Nanobody variants against tetracenomycin F2 cyclase

Target, tetracenomycin F2 cyclase: MAHRTLIVARMEPGMAGPIAKIFEESDSSELPHLVGVSRRTLFTFHDLYFHLVEADEDITPNLYQARSHPLYDDINTRLAECVSPYDPNWKEPKDAMANPFYVWTKDGGRLL

Starting nanobody, numbered sequentially along the chain: DVQLVESGGGLVQPGGSLRLSCAASESIAGWGAMAWYRQGPGEQRELVAVIFKDRSTFYADSVKGRFTISRDNAKNMVYLLMSNLRPEDTAVYYCNRVGYDPWGQGTQVTVSS

Predicted structure:
């Protein structure tokens, strides 16, 4: 069963292209493997940025461990020039993660 | 408050070149990404090029290979060198510090058809 993490932030005007290039370069490295990413989808809506990560397992432990990795620091530094926290009180990655409150599947029915 | 002043626009023939300048009223050495945007008649403002703090760049597909963005932190300047200009490049060009509100008046570029 796929796990999904939805990260929400604010996106600066016109930055979808630059952000896509930043992720294309980072996703060509070992970083997505270290975090356990199976699929990454980026969305924008007005000034909002949505980052959906799909994986076989909850990525949170691997993501927190990856925070000390040079590849994580590299992309995090580059993204900070293009996106900003939705919540001004943001302190750590989980502060940008949306809370799921309903999950339904055709084969499993309601799971959350 | 910080001010950004664009200059270097004008009337040019197709295939011509222009160099746009963006002068900042304070040091840009510590600033993150700087960008050029453009807005054609009746259109929304669109991103043209970005130069990041580490000097890496991004270009919109419509200008890639023809435009070059650069920054001179010692002079507090950002430049856009435009080559092989086309009528569809006609727009007001704006310089901006990405994520910040100081927008200048822009500089008009007109490429005669």
């Amino acid at each position: 069963m796929a796990h999904r993490t939805l990260i929400v932030a604010r996106m600066e005007p016109g930055m979808a292209g630059p952000i896509a290039k930043i992720f294309e370069e980072s996703d060509s490295s070992e970083l997505p493997h270290l975090v356990g990413v199976s699929r990454r989808t980026l969305f924008t809506f007005h000034d909002l940025y949505f980052h959906l990560v799909e994986a076989d397992e909850d990525i949170t432990p691997n993501l927190y461990q990856a925070r000390s990795h040079p590849l994580y620091d590299d992309i995090n530094t580059r993204l900070a020039e293009c996106v900003s926290p939705y919540d001004p009180n943001w302190k750590e990655p989980k502060d940008a993660m949306a809370n799921p409150f309903y999950v339904w599947t055709k084969d499993g029915g309601r799971l959350l | 408050d910080v001010q950004l002043v664009e200059s270097g626009g004008g009337l040019v023939q197709p295939g011509g070149s222009l160099r746009l300048s963006c002068a900042a009223s304070e040091s840009i050495a510590g600033w993150g990404a700087m960008a050029w945007y453009r807005q054609g008649p009746g259109e929304q403002r669109e991103l043209v090029a970005v130069i990041f703090k580490d000097r890496s760049t991004f270009y919109a597909d419509s200008v890639k290979g023809r435009f070059t963005i650069s920054r001179d932190n010692a002079k507090n300047m950002v430049y856009l060198l435009m080559s092989n200009l086309r009528p569809e490049d006609t727009a007001v060009y704006y310089c901006n510090r990405v994520g910040y509100d100081p927008w200048g008046q822009g500089t008009q570029v007109t490429v005669s058809s």

All structures and binding outcomes here come from computational prediction, not from measurement.

1. Relative to the starting design, G32K/F58K makes the predicted interaction much weaker. The binder's Gly32, in CDR1, only grazes target Glu81, while its Phe58, in CDR2, rests on Gly17 and Pro18 of a target helix. With two lysines, no reliable pose emerges. A charged chain may be a poor replacement for that ring, but either substitution could be responsible.

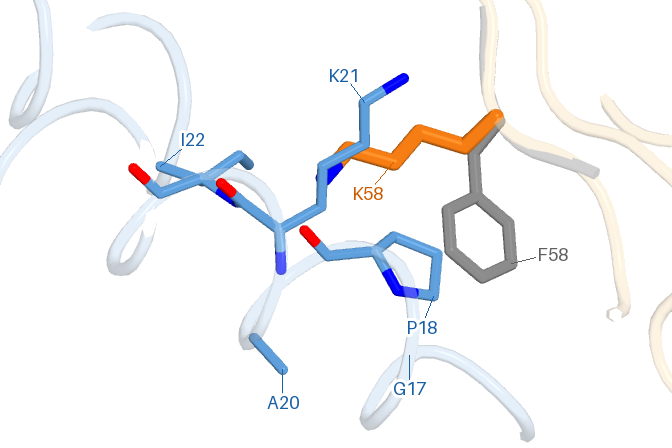
F58K laid onto the parent's pose near Gly17, Pro18 and Lys21, with the old side chain gray, the new one orange and target residues blue. Only one of the repeated predictions is pictured each time, with dashes for its possible hydrogen bonds; a bond that most other predictions lack is treated as absent in the text.

2. Honestly, F52I/K53Q looks like a big step backward in the prediction. In the parent's CDR2, Phe52 lies against target Ile22, Glu81 and Cys82, bridging two helices, and Lys53 hydrogen-bonds to Glu81 through its backbone. The variant has no convincing placement, and it loses both a ring and a positive charge, so the cause is ambiguous.

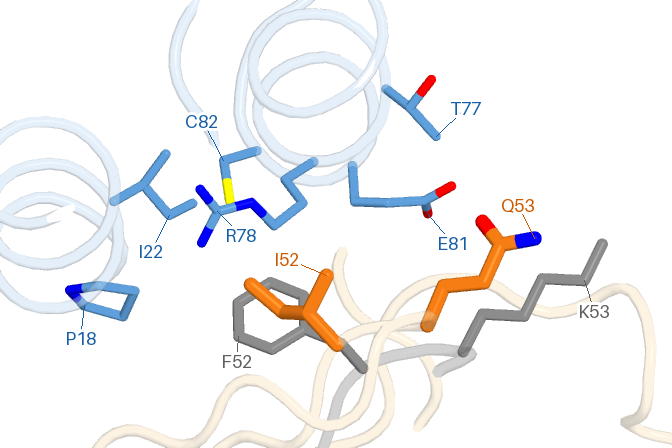
F52I/K53Q with target Ile22, Arg78, Glu81 and Cys82.

3. On this prediction, A33D/G99S would make binding far weaker. The parent's Ala33, in CDR1, makes a backbone hydrogen bond to target Glu81, and Gly99, in CDR3, just brushes target Glu12. The variant cannot be placed with confidence. An aspartate beside Glu81 could be repelled, though the serine may contribute too.

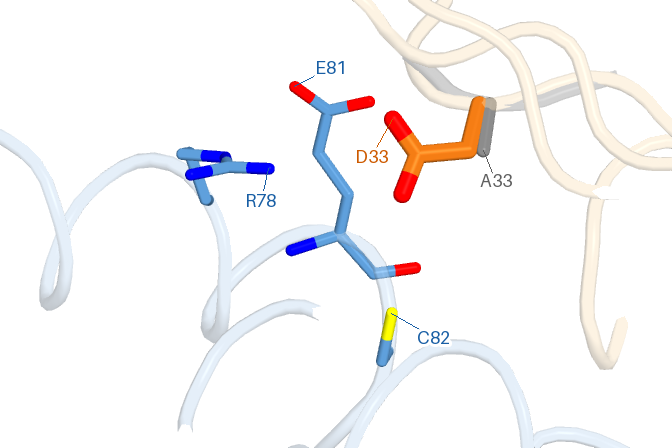
A33D laid onto the parent's pose, beside target Arg78, Glu81 and Cys82.

4. With F58E introduced, predicted affinity falls sharply. No dependable pose remains, and this time one substitution accounts for it. Target Gly17 and Pro18 offer a shallow, largely nonpolar surface, which probably suits the flat face of the binder's Phe58 much better than a carboxylate that needs water.

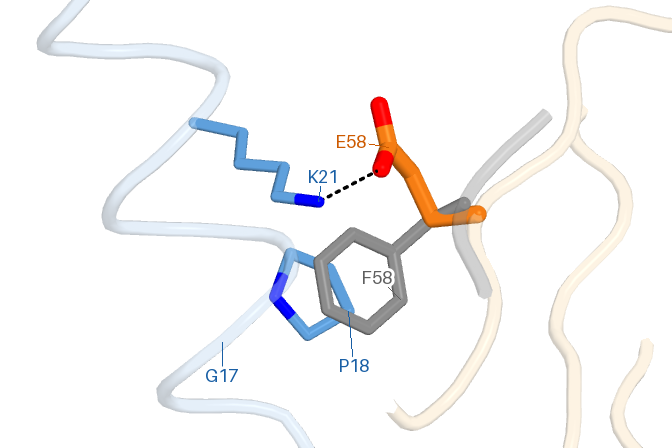
F58E with target Gly17, Pro18 and Lys21.

5. In the K53R/F58Y variant, predicted recognition of the target improves over the parent. The binder's Arg53 keeps the backbone hydrogen bond to target Glu81, and Tyr58 covers target Gly17 and Pro18 as phenylalanine did. Both substitutions are conservative, and the unchanged contacts do not explain the gain. This variant becomes the parent.

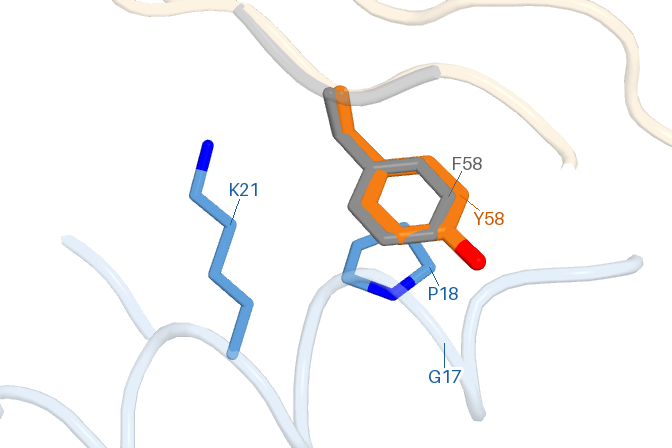
F58Y with target Gly17, Pro18 and Lys21.

6. Modelled binding after T57Q/Y58M is worse than the parent's. In CDR2, Thr57 has a backbone hydrogen bond to target Lys21, whereas Gln57 finds no lasting partner. Met58 leaves target Gly17 and lies along Pro18, Lys21 and Ile22. The binder's Lys64 also comes close to target Lys21, pairing like charges. Any of these could contribute.

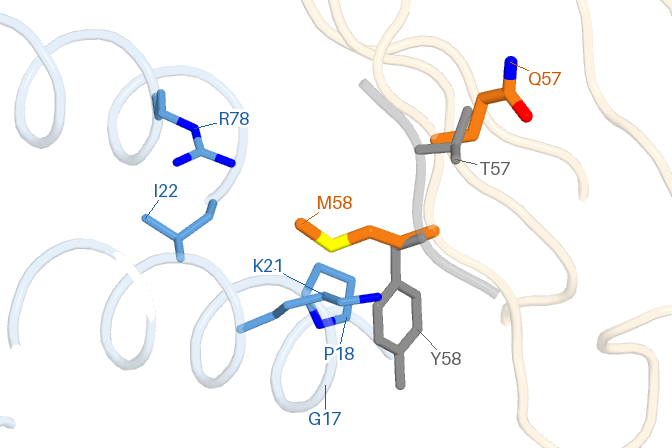
T57Q/Y58M with target Gly17, Pro18, Lys21 and Ile22.

7. Compared with the parent, F52Y/G99N greatly weakens the predicted interaction. No trustworthy pose is found. A hydroxyl may be hard to accommodate where the binder's Phe52 meets target Ile22 and Cys82, but the asparagine replacing Gly99 near target Glu12 is also a suspect.

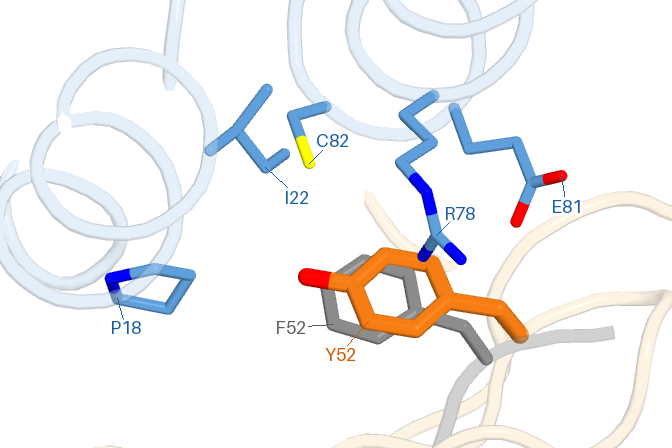
F52Y with target Ile22, Glu81 and Cys82.

8. Frankly, the modelled F52S mutant looks like a major setback. Serine is too short and polar to fill the space the binder's Phe52 occupies against target Ile22, Glu81 and Cys82, and the complex no longer has a well-defined pose. As a lone substitution, it argues that this ring is an anchor.

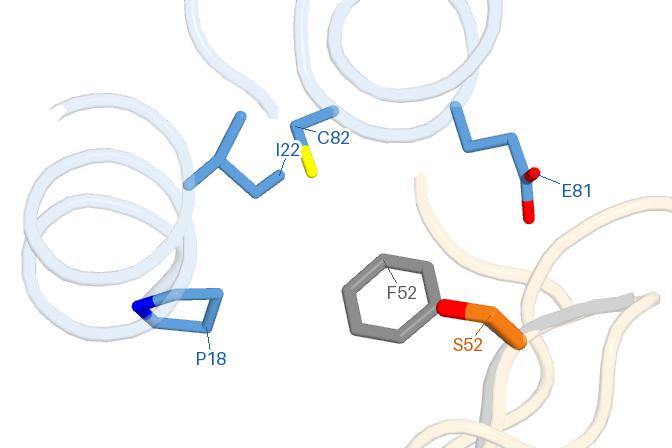
F52S laid onto the parent's pose, near target Ile22, Glu81 and Cys82.

9. By this prediction, G32N/G99R would weaken binding severely. Both binder glycines sit at the margins of contact, Gly32 by target Glu81 and Gly99 by Glu12, yet the variant finds no credible pose. Crowding or lost backbone freedom at either site could explain it.

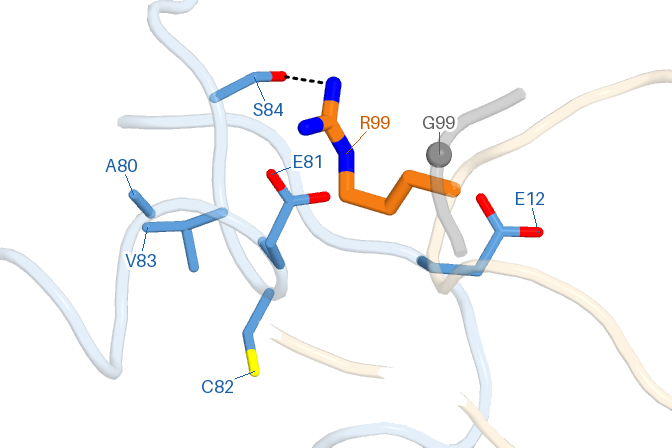
G99R with target Glu12, Ala80, Glu81, Cys82 and Val83.

10. With Y58F introduced, predicted affinity holds about steady. The binder's Phe58 covers target Gly17 and Pro18, like the tyrosine, and also touches Lys21. The hydroxyl seems dispensable, which points to Arg53 as the likelier source of the gain in variant 5. The parent keeps Tyr58.

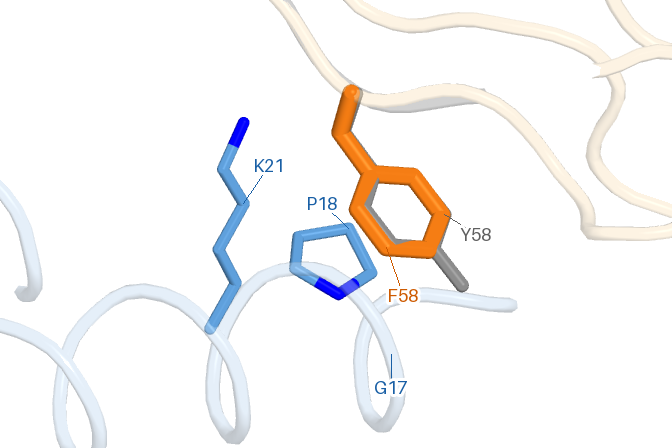
Y58F with target Gly17, Pro18 and Lys21.

11. In the Y58H variant, modelled recognition is far poorer than in the parent. His58 still meets target Gly17 and Pro18, but the binder's Val50, also in CDR2, trades target Met15 for Pro18. The smaller, more polar ring may cover this surface less well, letting the neighboring packing slip.

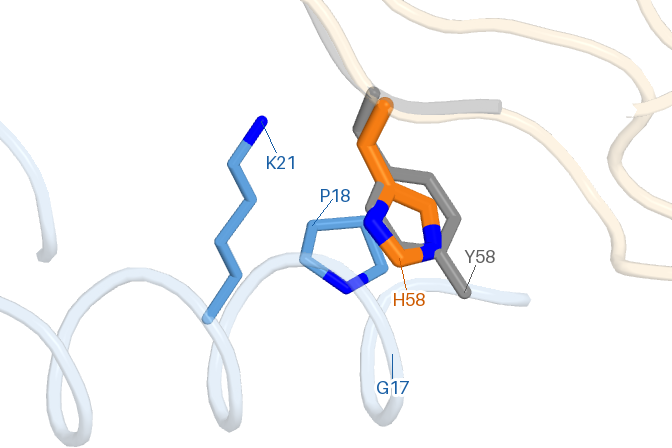
Y58H with target Gly17, Pro18 and Lys21.

12. Predicted binding after G99K is better than the parent's. Where glycine hardly reached target Glu12, the binder's Lys99 runs along target Glu81 and Cys82 and hydrogen-bonds to the backbone of Ala80 and Val83. A helix ends here, and its exposed carbonyls should welcome an amino group on a long, flexible chain. G99K is carried forward into the new parent.

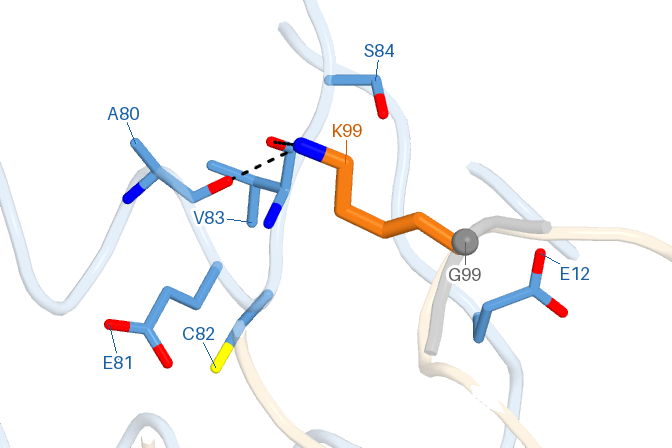
G99K with target Ala80, Glu81, Cys82 and Val83.

13. Relative to this parent, Y58L/K99I makes the predicted interaction much weaker. No reliable pose survives. Leucine lacks the flat face that the binder's Tyr58 now presents to target Gly17, Pro18 and Lys21, and isoleucine's side chain cannot donate Lys99's hydrogen bonds. Their separate costs are unknown.

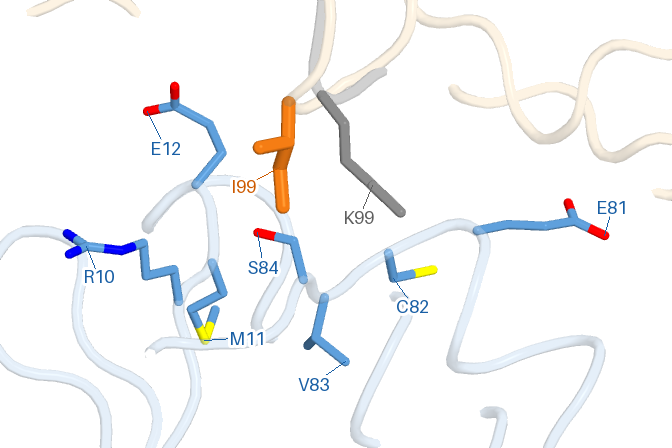
K99I with target Glu12, Glu81, Cys82 and Val83.

14. In the prediction, A33M honestly looks like a long step backward. The binder's Met33 reaches target Met15 and Cys82, but the backbone hydrogen bonds from binder positions 33 and 53 to target Glu81 both disappear. The binder's Phe52 also loses Glu81 and Cys82. The bulkier side chain seems to wedge the loops away from this helix.

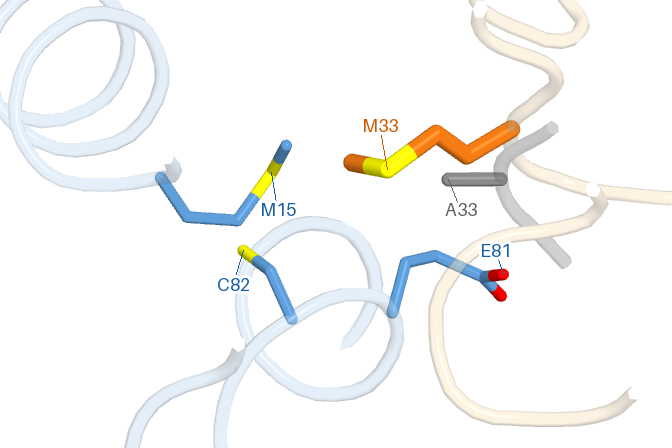
A33M with target Met15, Glu81 and Cys82.

15. On this prediction, Y58F would leave binding essentially unchanged, now alongside Lys99. Either ring contacts target Gly17, Pro18 and Lys21, again suggesting that the aromatic face matters more than the hydroxyl. Tyr58 stays.

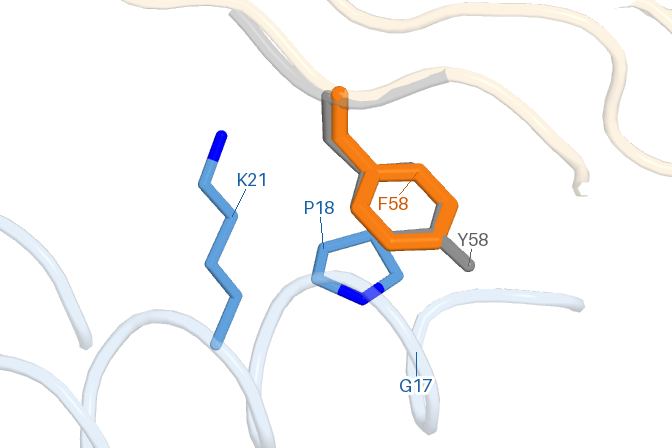
Y58F beside target Gly17, Pro18 and Lys21.

16. With T57I/V98F introduced, computed affinity drops steeply. The parent's Thr57 by now only skims target Lys21, and Ile57 makes no persistent contact. In CDR3, Val98 sits on target Met15, whereas Phe98 spreads over Met11, Glu12, Glu81, Cys82 and Val83. The binder's Lys99 loses its packing against Glu81 and Cys82, and its Tyr58 loses Lys21. The new ring may displace the lysine, although T57I cannot be excluded as a cause.

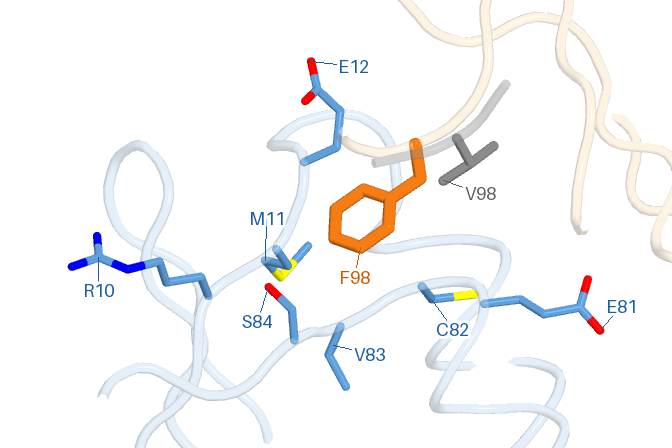
V98F with target Met11, Glu12, Glu81, Cys82 and Val83.

17. In the Y58H variant of the current parent, predicted recognition is poorer. His58 keeps target Gly17 and Pro18 but gives up Lys21. The binder's Val50 again picks up Pro18, and its Phe52 loses target Cys82. The penalty is milder than in variant 11, perhaps because Lys99 provides another hold.

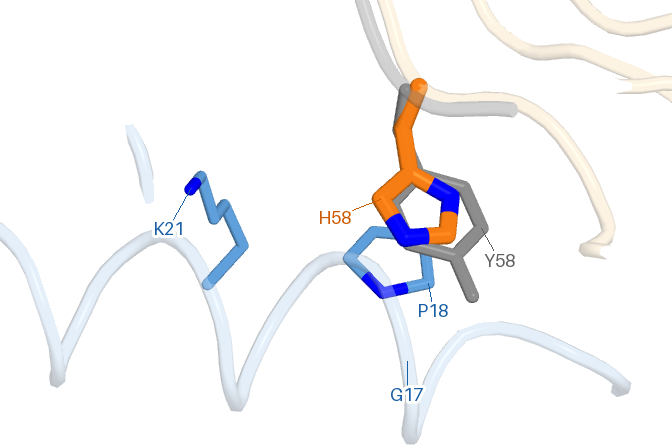
Y58H beside target Gly17, Pro18 and Lys21.

18. Modelled binding after F52L/D54T is far worse than the parent's. The binder's Leu52 keeps target Glu81 but exchanges Ile22 and Cys82 for Arg78, so it no longer spans the two helices. Nearby in CDR2, Asp54's faint contact with target Arg78 becomes an equally faint one between Thr54 and Glu81. The lost ring is a plausible cause, but the lost negative charge may matter too.

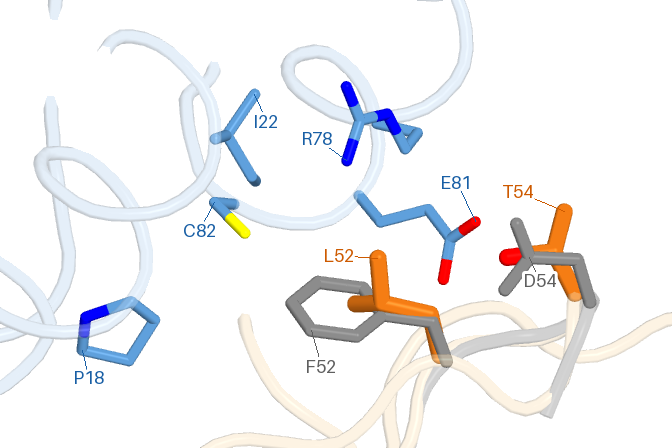
F52L/D54T with target Ile22, Arg78, Glu81 and Cys82.

19. Against the parent, K99Y makes the predicted interaction much weaker. The binder's Tyr99 hydrogen-bonds to the target backbone at Arg10 and Cys82 instead of Ala80 and Val83, and its packing moves from Glu81 and Cys82 to Val83 and Ser84. Framework Tyr37 gains a hydrogen bond to target Glu12. These new bonds evidently do not compensate, perhaps because a rigid, neutral ring fits the helix end poorly.

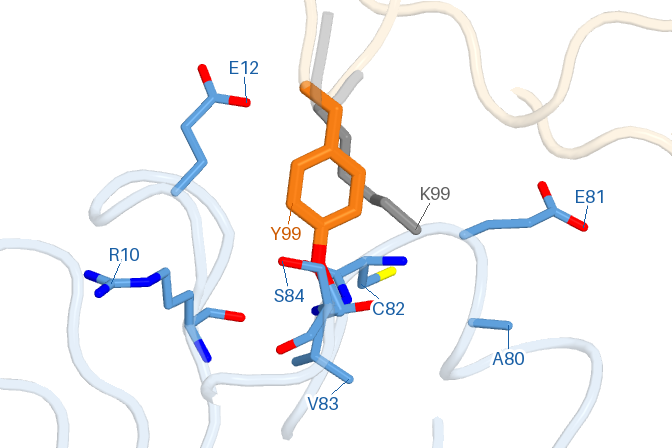
K99Y with target Arg10, Ala80, Cys82, Val83 and Ser84.

The best design overall is variant 12, carrying K53R/F58Y/G99K. It is predicted to bind far better than the starting nanobody, with moderate confidence in the modelled interface.

Final nanobody: DVQLVESGGGLVQPGGSLRLSCAASESIAGWGAMAWYRQGPGEQRELVAVIFRDRSTYYADSVKGRFTISRDNAKNMVYLLMSNLRPEDTAVYYCNRVKYDPWGQGTQVTVSS

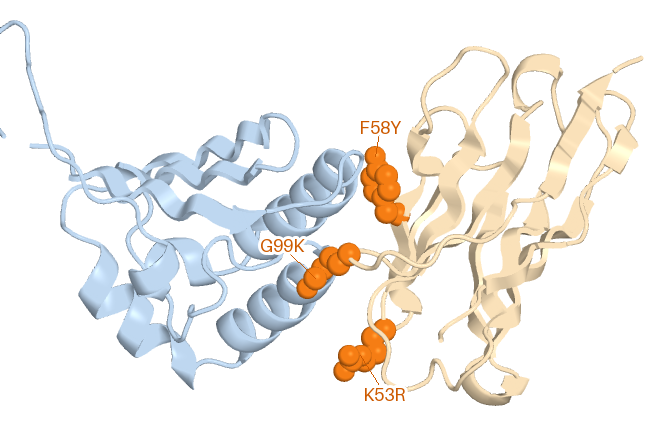
The final complex, with the target pale blue, the binder pale orange and the side chains that differ from the start as orange spheres.

The predictions favor a binder that covers the target's nonpolar surface around Met15, Pro18 and Ile22 while hydrogen-bonding to the helix end around Glu81. On the binder, Phe52 bridges the two helices, and tyrosine or phenylalanine at 58 covers target Gly17 and Pro18. Framework Leu47, which was never varied, lies on target Gly14, Met15 and Pro18, and the binder's Val50 and Val98 also meet Met15.

For the polar contacts, they favor a small residue at binder position 33 and probably arginine at 53, both with backbone hydrogen bonds to target Glu81. At 99 they favor lysine, which reaches the backbone of target Ala80 and Val83.

They disfavor serine at binder position 52, glutamate or histidine at 58, methionine at 33 and tyrosine at 99. The evidence against other replacements at 52, bulk at 98 and side chains at 32 is less direct, since those came only in pairs. Added contacts deserve caution here when they come at the expense of the existing hold on target Glu81 and Cys82.